The target is a phosphopantetheine-binding protein from Paenibacillus: MNRDQCKQQLLEVMRTKLNLHHIERLEEKMHLQEELRIDSVTLIQLLVYIELEMGYEVPDEDIEPSTFKTVEGLIDFIATLERNDLHQVSVQSNTEDKQ

The starting binder is a nanobody: QVQLVESGGGSVQAGGSLRLSCAASGNIASILEIGWFRQAPGKEREGVAALIPIVDTTYYADSVKGRFTVSLDNAKNTVYLQMNSLKPEDTALYYCAAKGNTRVNLRFTPDGFYYWGQGTQVTVSA

The predicted pose of the binder on its target:
């Protein structure tokens, strides 16, 4: 797993899907809430987008947003995830697809 | 906790339409995903359609795409399933189900959904 690539993907989601325009770069030691000002609702959205936009399979278990304190912790979590198989992706919404 | 109450089931001829409703109450802010499952006699419960309000995303099973639409009325805390062009194969007990926001996995299987309604019967005659 390439941590710089993961960091870049996270930044893209944060800026484009979560509209966190105040975030211009990510450093692994940054704190998600105190420095990046990502609150618990936004962190839940981010976790959903890790599956939807970044193509990882988030485990089906309770995940408290407060568990993730730093960018490093979030990248470490993503490093444990499997990639979605295209046939297993649960998001088959096709509002704009040819289907 | 969250309570879900379905309504709108009934009998209809093939080609007809029905709209199911699911009224949600209780700790609604804790819901990540809410949607519909169905179970036909002798078959396993399967996902039909769901939505994730926090990211404005919907899902549909392949068998219902283009015929069914799931939607949410935030003012009434009610999820709807509009079912058009109904087929006898759509005959089933339909359940409203919800997943809490501590379970962010997007697998569309019954195992991930904790809150369930009582079910409402839909019967489609040939």
């Amino acid at each position: 797993m390439n941590r710089d690539q993961c960091k870049q993907q996270l930044l893209e989601v944060m800026r484009t899907k979560l509209n966190l325009h105040h975030i211009e770069r990510l450093e692994e030691k940054m704190h998600l809430q105190e420095e990046l000002r990502i609150d618990s609702v936004t962190l839940i959205q981010l976790l959903v987008y890790i599956e939807l936009e970044m193509g990882y399979e988030v485990p089906d278990e309770d995940i408290e947003p407060s568990t993730f304190k730093t960018v490093e912790g979030l990248i470490d979590f993503i490093a444990t995830l499997e990639r979605n198989d295209l046939h297993q992706v649960s998001v088959q919404s096709n509002t704009e697809d040819k289907q | 906790q969250v309570q879900l109450v379905e309504s709108g089931g009934g009998s209809v001829q093939a080609g007809g339409s029905l709209r199911l409703s699911c009224a949600a109450s209780g700790n609604i802010a804790s819901i990540l995903e809410i949607g519909w499952f169905r179970q036909a006699p002798g078959k396993e419960r399967e996902g039909v359609a769901a939505l994730i309000p926090i990211v404005d995303t919907t899902y549909y099973a392949d068998s219902v795409k283009g015929r069914f639409t799931v939607s949410l009325d935030n003012a009434k805390n009610t999820v709807y399933l509009q079912m058009n062009s109904l087929k006898p194969e759509d005959t089933a007990l339909y359940y409203c189900a919800a997943k809490g926001n501590t379970r962010v996995n997007l697998r569309f299987t019954p195992d991930g959904f904790y809150y369930w309604g009582q079910g409402t019967q839909v019967t489609v005659s040939a």

Residues are numbered sequentially along each chain, not by an antibody scheme. All structures, and all verdicts on binding, are computed rather than measured.

The site pairs a largely hydrophobic helix, including target Ile44, Leu47, Val48 and Leu52, with an acidic loop running from Glu57 to Glu64. The binder meets the helix through Leu32 in CDR1, Ile54 and Val55 in CDR2, and Val104 and Leu106 in CDR3. Its Thr102, Arg103 and Asn105 follow the acidic loop. Each mutant is built from and compared with the working design, the best so far.

## Leu32Met and Val104Ile

This pair is predicted to be harmless but brings no gain, so it is not kept. Binder residue 32 leaves target Val48 and only grazes Ile44. The larger Ile104 keeps target Leu47 and trades Val48 for Val58 and Ile63, while binder Tyr60 gains a backbone hydrogen bond to target Ser90. Gains and losses may cancel.

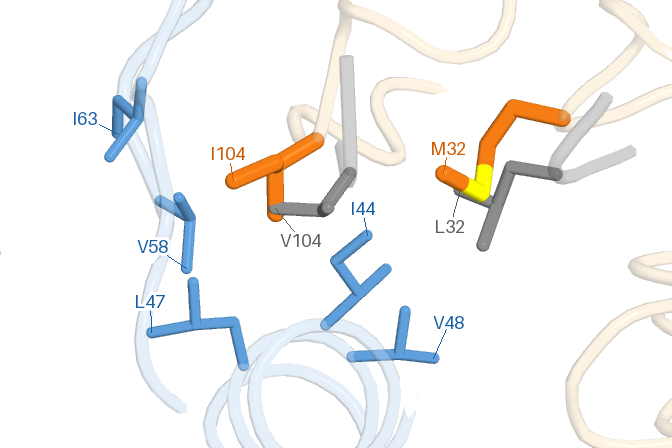
Val104Ile and Leu32Met near target Ile44, Leu47, Val48, Val58 and Ile63, with old side chains gray, new ones orange and target residues blue. The close-ups each come from a single predicted structure, whose polar contacts are dashed; the description keeps to bonds found in a majority of the models.

## Thr102Asn and Leu106Ser

The modelled interface holds about level, and the working design stays. Binder residue 102 loses its hydrogen bonds to target Asp62 and Ile63. The small Ser106 gives up leucine's hold on target Val48 and Glu51 and merely brushes Leu52. The contacts do not explain why this costs so little.

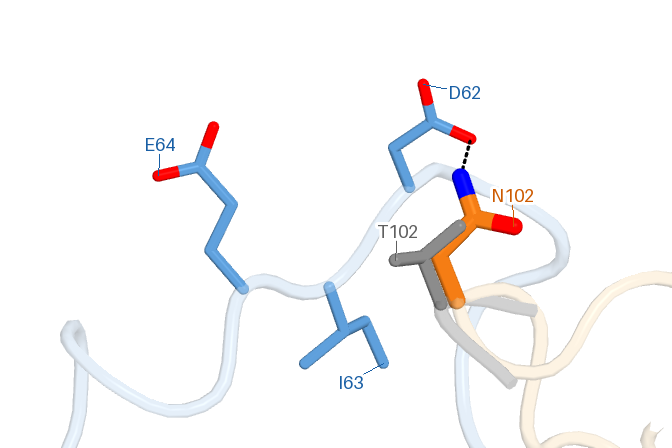
Thr102Asn beside target Asp62, Ile63 and Glu64.

## Tyr59Leu and Gly100Leu

This mutant is expected to be a much stronger binder and becomes the working design. In CDR2, Leu59 settles against target Val91, which tyrosine only skimmed. Binder Asp56 and Tyr60 gain backbone hydrogen bonds to target Asn94 and Ser90, suggesting closer pairing with the target's strand. Binder residue 100 has no lasting contact before or after, though it could contribute indirectly.

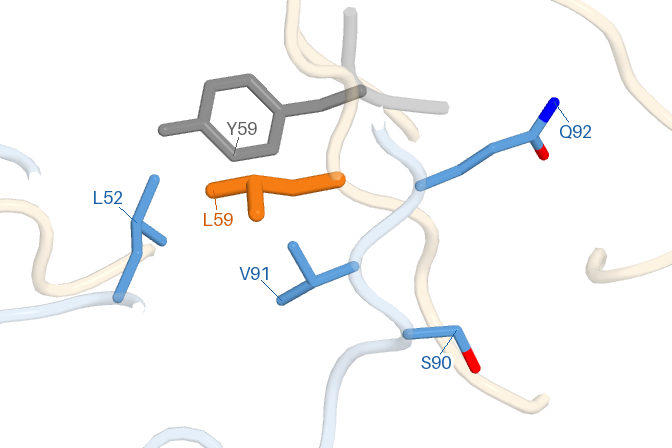
Tyr59Leu among target Leu52, Ser90, Val91 and Gln92.

## Leu59Tyr and Thr102Asn

Together these are computed to be strongly unfavorable and are dropped. The restored Tyr59 hardly reaches target Val91, and the binder's Tyr60 and Asp62 lose their hydrogen bonds to target Ser90. Binder Asn102 actually gains hydrogen bonds to target Asp62 and Ile63. Since it was also tolerated earlier, the tyrosine is the likelier cause.

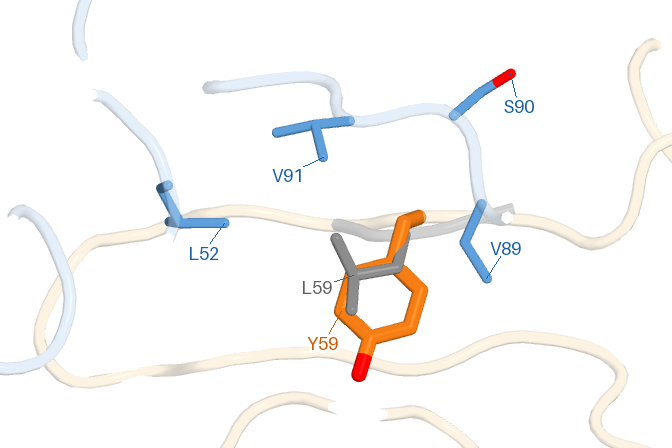
Leu59Tyr with target Leu52, Val89, Ser90 and Val91.

## Ile54Asn and Val104Lys

These mutations are predicted to destabilize the complex severely, leaving no reliable binding geometry. Binder Ile54 had rested on target Ile44 and Gln45, and Val104 on target Leu47 and Val58. An amide and a charged amine are costly to pull out of water, so either could suit these mostly greasy surfaces poorly.

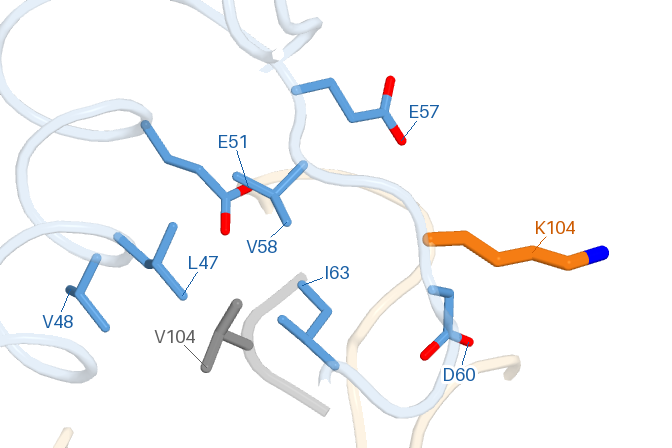
Val104Lys laid onto the earlier design's pose, near target Leu47, Val48, Val58 and Ile63.

## Thr57Ser and Leu106Asp

The modelled interface deteriorates sharply, and the binder cannot be placed with confidence. Ser57 lacks the methyl group of the threonine that lay against target Leu52. Asp106 puts a negative charge where leucine touched target Glu51. Serine was tolerated at 106 earlier, so repulsion is more plausible than lost bulk alone.

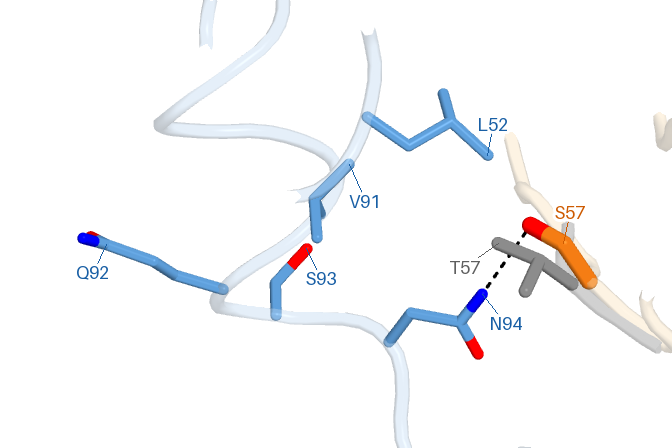
Thr57Ser near target Leu52 and Val91 through Asn94.

## Asn101Gln and Asn105Arg

This pair is predicted to be very harmful. Binder Arg105 forms a salt bridge with target Glu57, but gives up asparagine's hydrogen bond to the target's Val58 backbone. Binder residue 101 also loosens from target Ile44. A short amide at 105 may fit the acidic loop better than a long cation, despite the attractive charge.

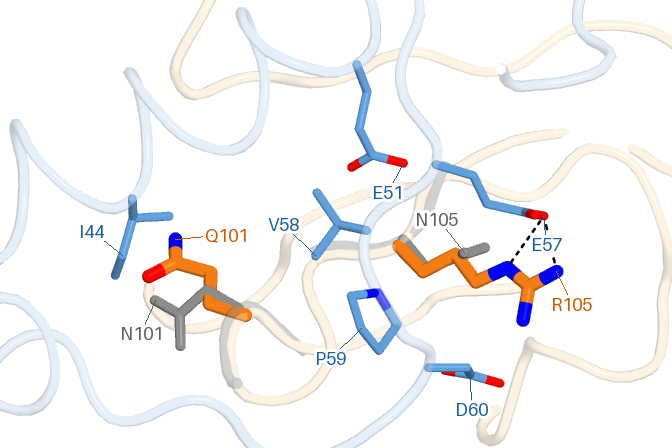
Asn105Arg and Asn101Gln with target Ile44 and Glu57 through Asp60.

## Leu32Phe and Arg103Asn

A much weaker binder is expected from these two. Binder Phe32 gains packing against target Val48, but neutral Asn103 cannot keep arginine's salt bridges to target Asp60 and Asp62. Binder Asn105 loses its hydrogen bonds to the same loop. Removing the arginine probably outweighs the added packing.

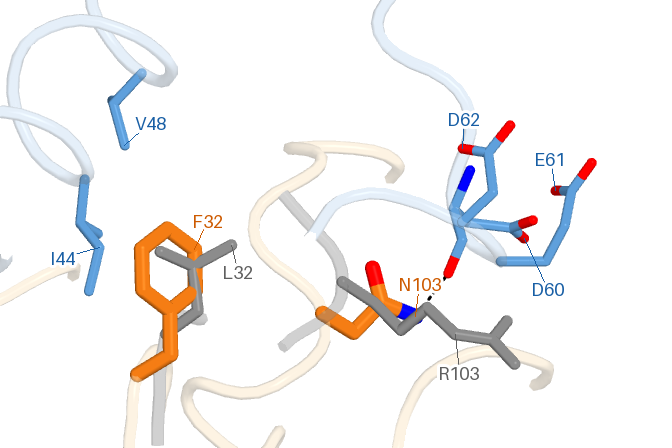
Arg103Asn and Leu32Phe with target Ile44, Val48 and Asp60 through Asp62.

## Leu32Tyr and Thr102Val

The combination is computed to be highly unfavorable and yields no trustworthy pose. Both original residues made only light contact, Leu32 with the target's helix and Thr102 with its acidic loop. Those contacts do not account for so large an effect.

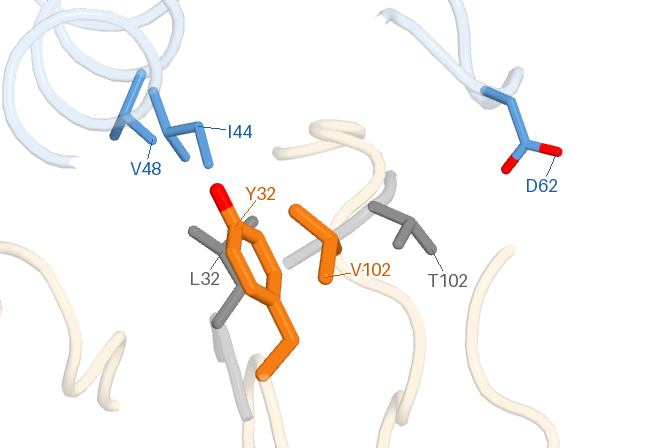
Thr102Val and Leu32Tyr near target Ile44, Val48 and Asp62.

## Leu59Ile and Gly112Pro

With these mutations, the modelled interface deteriorates greatly. Binder residue 59 shifts from target Val91 to Val89, and Pro112 loses glycine's faint contact with target Asp60. That aspartate also loses its salt bridge to binder Arg103 and now lies near the like-charged binder Asp111. Proline may reshape CDR3, although the branched isoleucine could also be responsible.

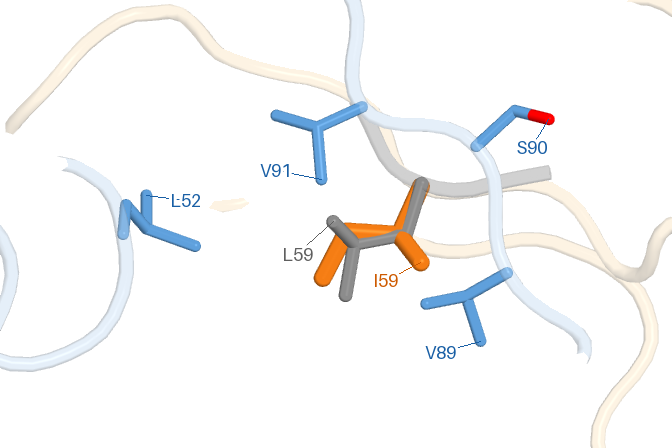
Leu59Ile beside target Leu52, Val89, Ser90 and Val91.

## Thr58Ile and Asn101Phe

This pair is predicted to destabilize the complex substantially. Binder Ile58 keeps its backbone pairing with target Gln92 and touches Asn94, but has no hydroxyl for threonine's side-chain hydrogen bond. Binder Phe101 still contacts target Ile44, while Asn105 loses its bond to target Glu57. The lost polar contacts may be part of the cause.

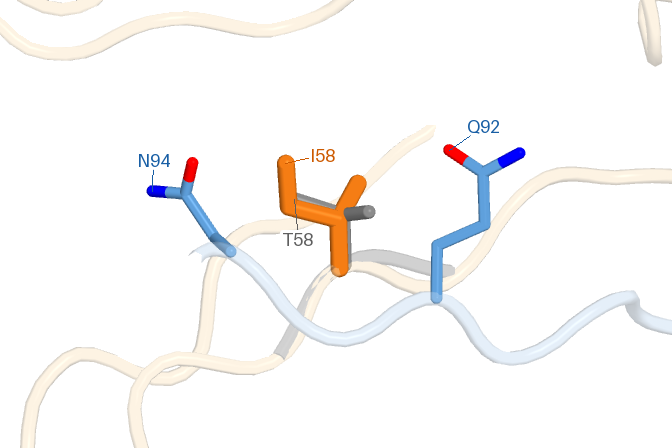
Thr58Ile next to target Gln92 and Asn94.

## Leu32Tyr and Asn101Trp

These larger aromatics are predicted to be very harmful, and no dependable arrangement of the complex emerges. Binder Leu32 and Asn101 both sat near target Ile44, so enlarging them together may crowd the helix.

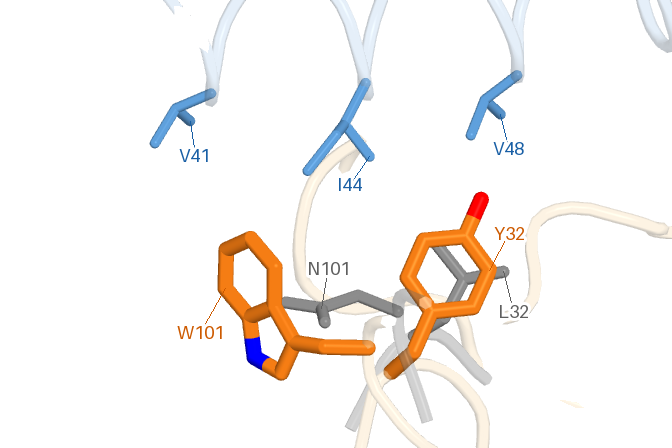
Leu32Tyr and Asn101Trp near target Val41, Ile44 and Val48.

## Glu33Met and Asn101Arg

The modelled interface improves, and both mutations join the working design. Binder Arg101 lies against target Ile44 as asparagine did, and residue 33 has no steady target contact in either form. Binder Leu106 regains target Val48, though some hydrogen bonds disappear elsewhere. Both mutations make the binder more positive, which may suit the acidic site, but the contacts offer no clear explanation.

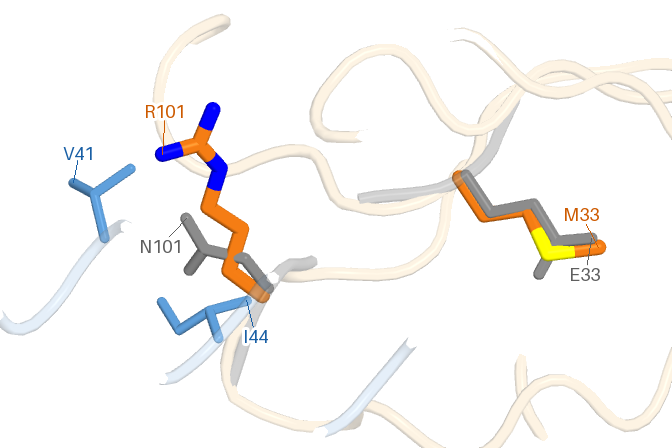
Asn101Arg and Glu33Met with target Val41 and Ile44.

## Arg103Tyr and Val104Gly

This mutant is expected to be a weaker binder. Its Tyr103 forfeits the salt bridges to target Asp60 and Asp62, and Gly104 has no side chain to cover target Leu47 and Val58. Binder Thr102 also loses its hydrogen bonds to the loop. Both lost charge and lost packing probably matter.

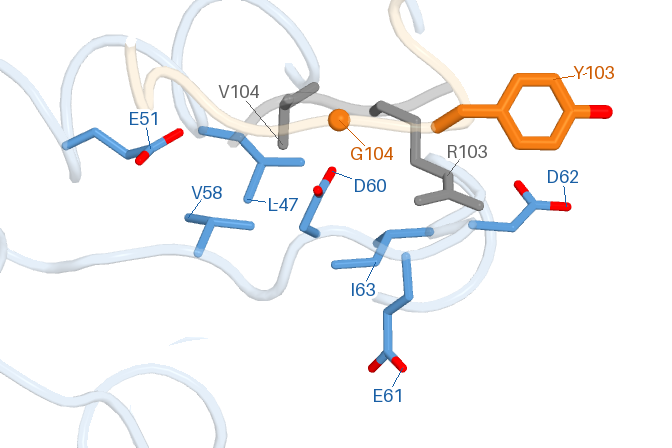
Arg103Tyr and Val104Gly near target Leu47, Val58, Asp60 and Asp62.

## Val55Tyr and Leu59Ile

These changes are computed to be strongly unfavorable, leaving the binder's placement uncertain. Binder Val55 had nestled among target Gln45, Val48 and Tyr49, where tyrosine may be too large. Leu59Ile again replaces the partner of target Val91, so neither mutation can be singled out.

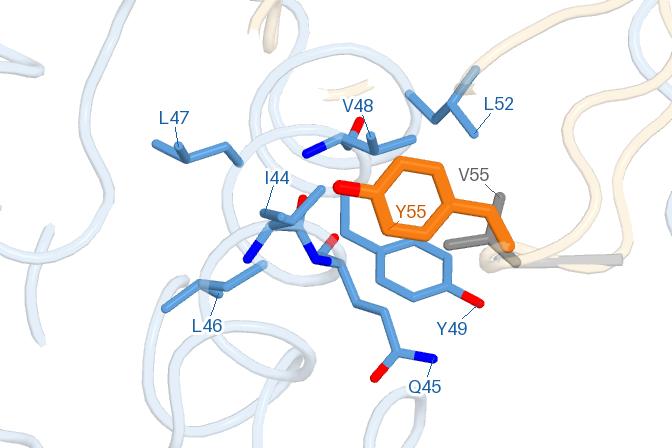
Val55Tyr laid onto the earlier design's pose, against target Gln45, Val48, Tyr49 and Leu52.

## Thr102Pro and Phe108Leu

This pair is predicted to stabilize the complex and is carried forward. Binder Pro102 trades a hydrogen bond to target Asp62 for packing against Asp62 and Glu64, keeping the backbone bond to target Ile63. Leu108 touches target Val89 as phenylalanine did, and binder Lys99 gains a salt bridge to target Asp60. Proline may stiffen CDR3 in a useful shape, though its effect is not isolated.

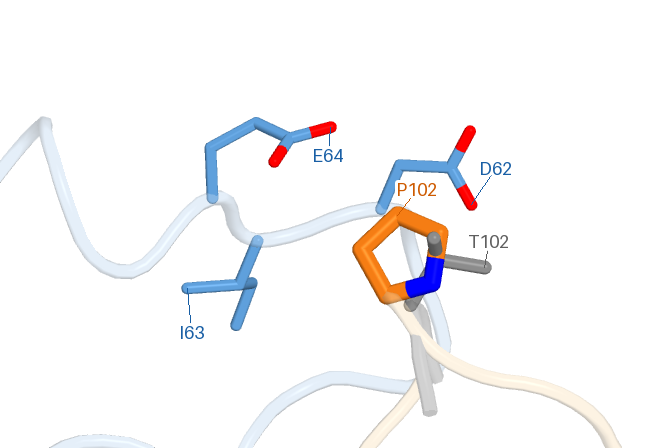
Thr102Pro beside target Asp62, Ile63 and Glu64.

## The resulting design

The best design overall is: QVQLVESGGGSVQAGGSLRLSCAASGNIASILMIGWFRQAPGKEREGVAALIPIVDTTLYADSVKGRFTVSLDNAKNTVYLQMNSLKPEDTALYYCAAKLRPRVNLRLTPDGFYYWGQGTQVTVSA

It carries Glu33Met, Tyr59Leu, Gly100Leu, Asn101Arg, Thr102Pro and Phe108Leu. Its interface is confidently modelled, and it is expected to be a much stronger binder than the starting nanobody.

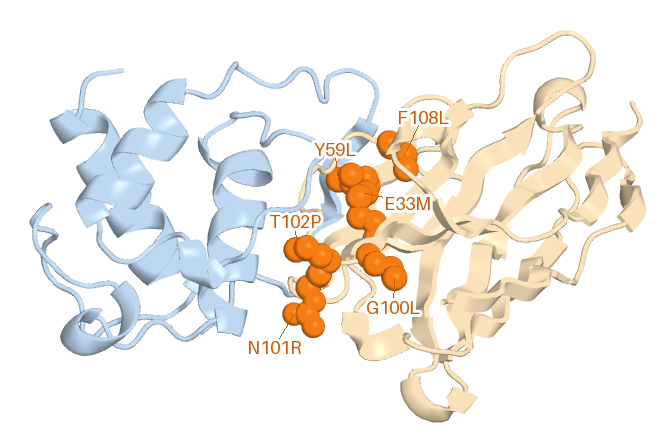
The whole final complex, with the target pale blue, the binder pale orange and side chains that differ from the start as orange spheres.

## What this target wants

The predictions favor a binder that engages helix, strand and acidic loop together, although paired mutations make each single preference an inference. Around the helix, they favor aliphatic side chains at binder positions 54, 55, 104 and 106, with some latitude for isoleucine at 104 and serine at 106.

Along the strand, they favor backbone pairing through binder residues 56, 58, 60 and 62. Threonine at 58 adds a hydrogen bond, and leucines at 59 and 108 meet target Val91 and Val89.

At the acidic loop, they favor binder Arg103 for salt bridges, supported by Lys99 and Arg107, with Asn105 for hydrogen bonds and Pro102 for packing. Nearby, binder Arg101 rests on target Ile44.

The predictions argue against aromatics at binder positions 32, 55, 59 and 101, isoleucine at 59, asparagine at 54, lysine at 104, aspartate at 106, and replacing Arg103 or Asn105.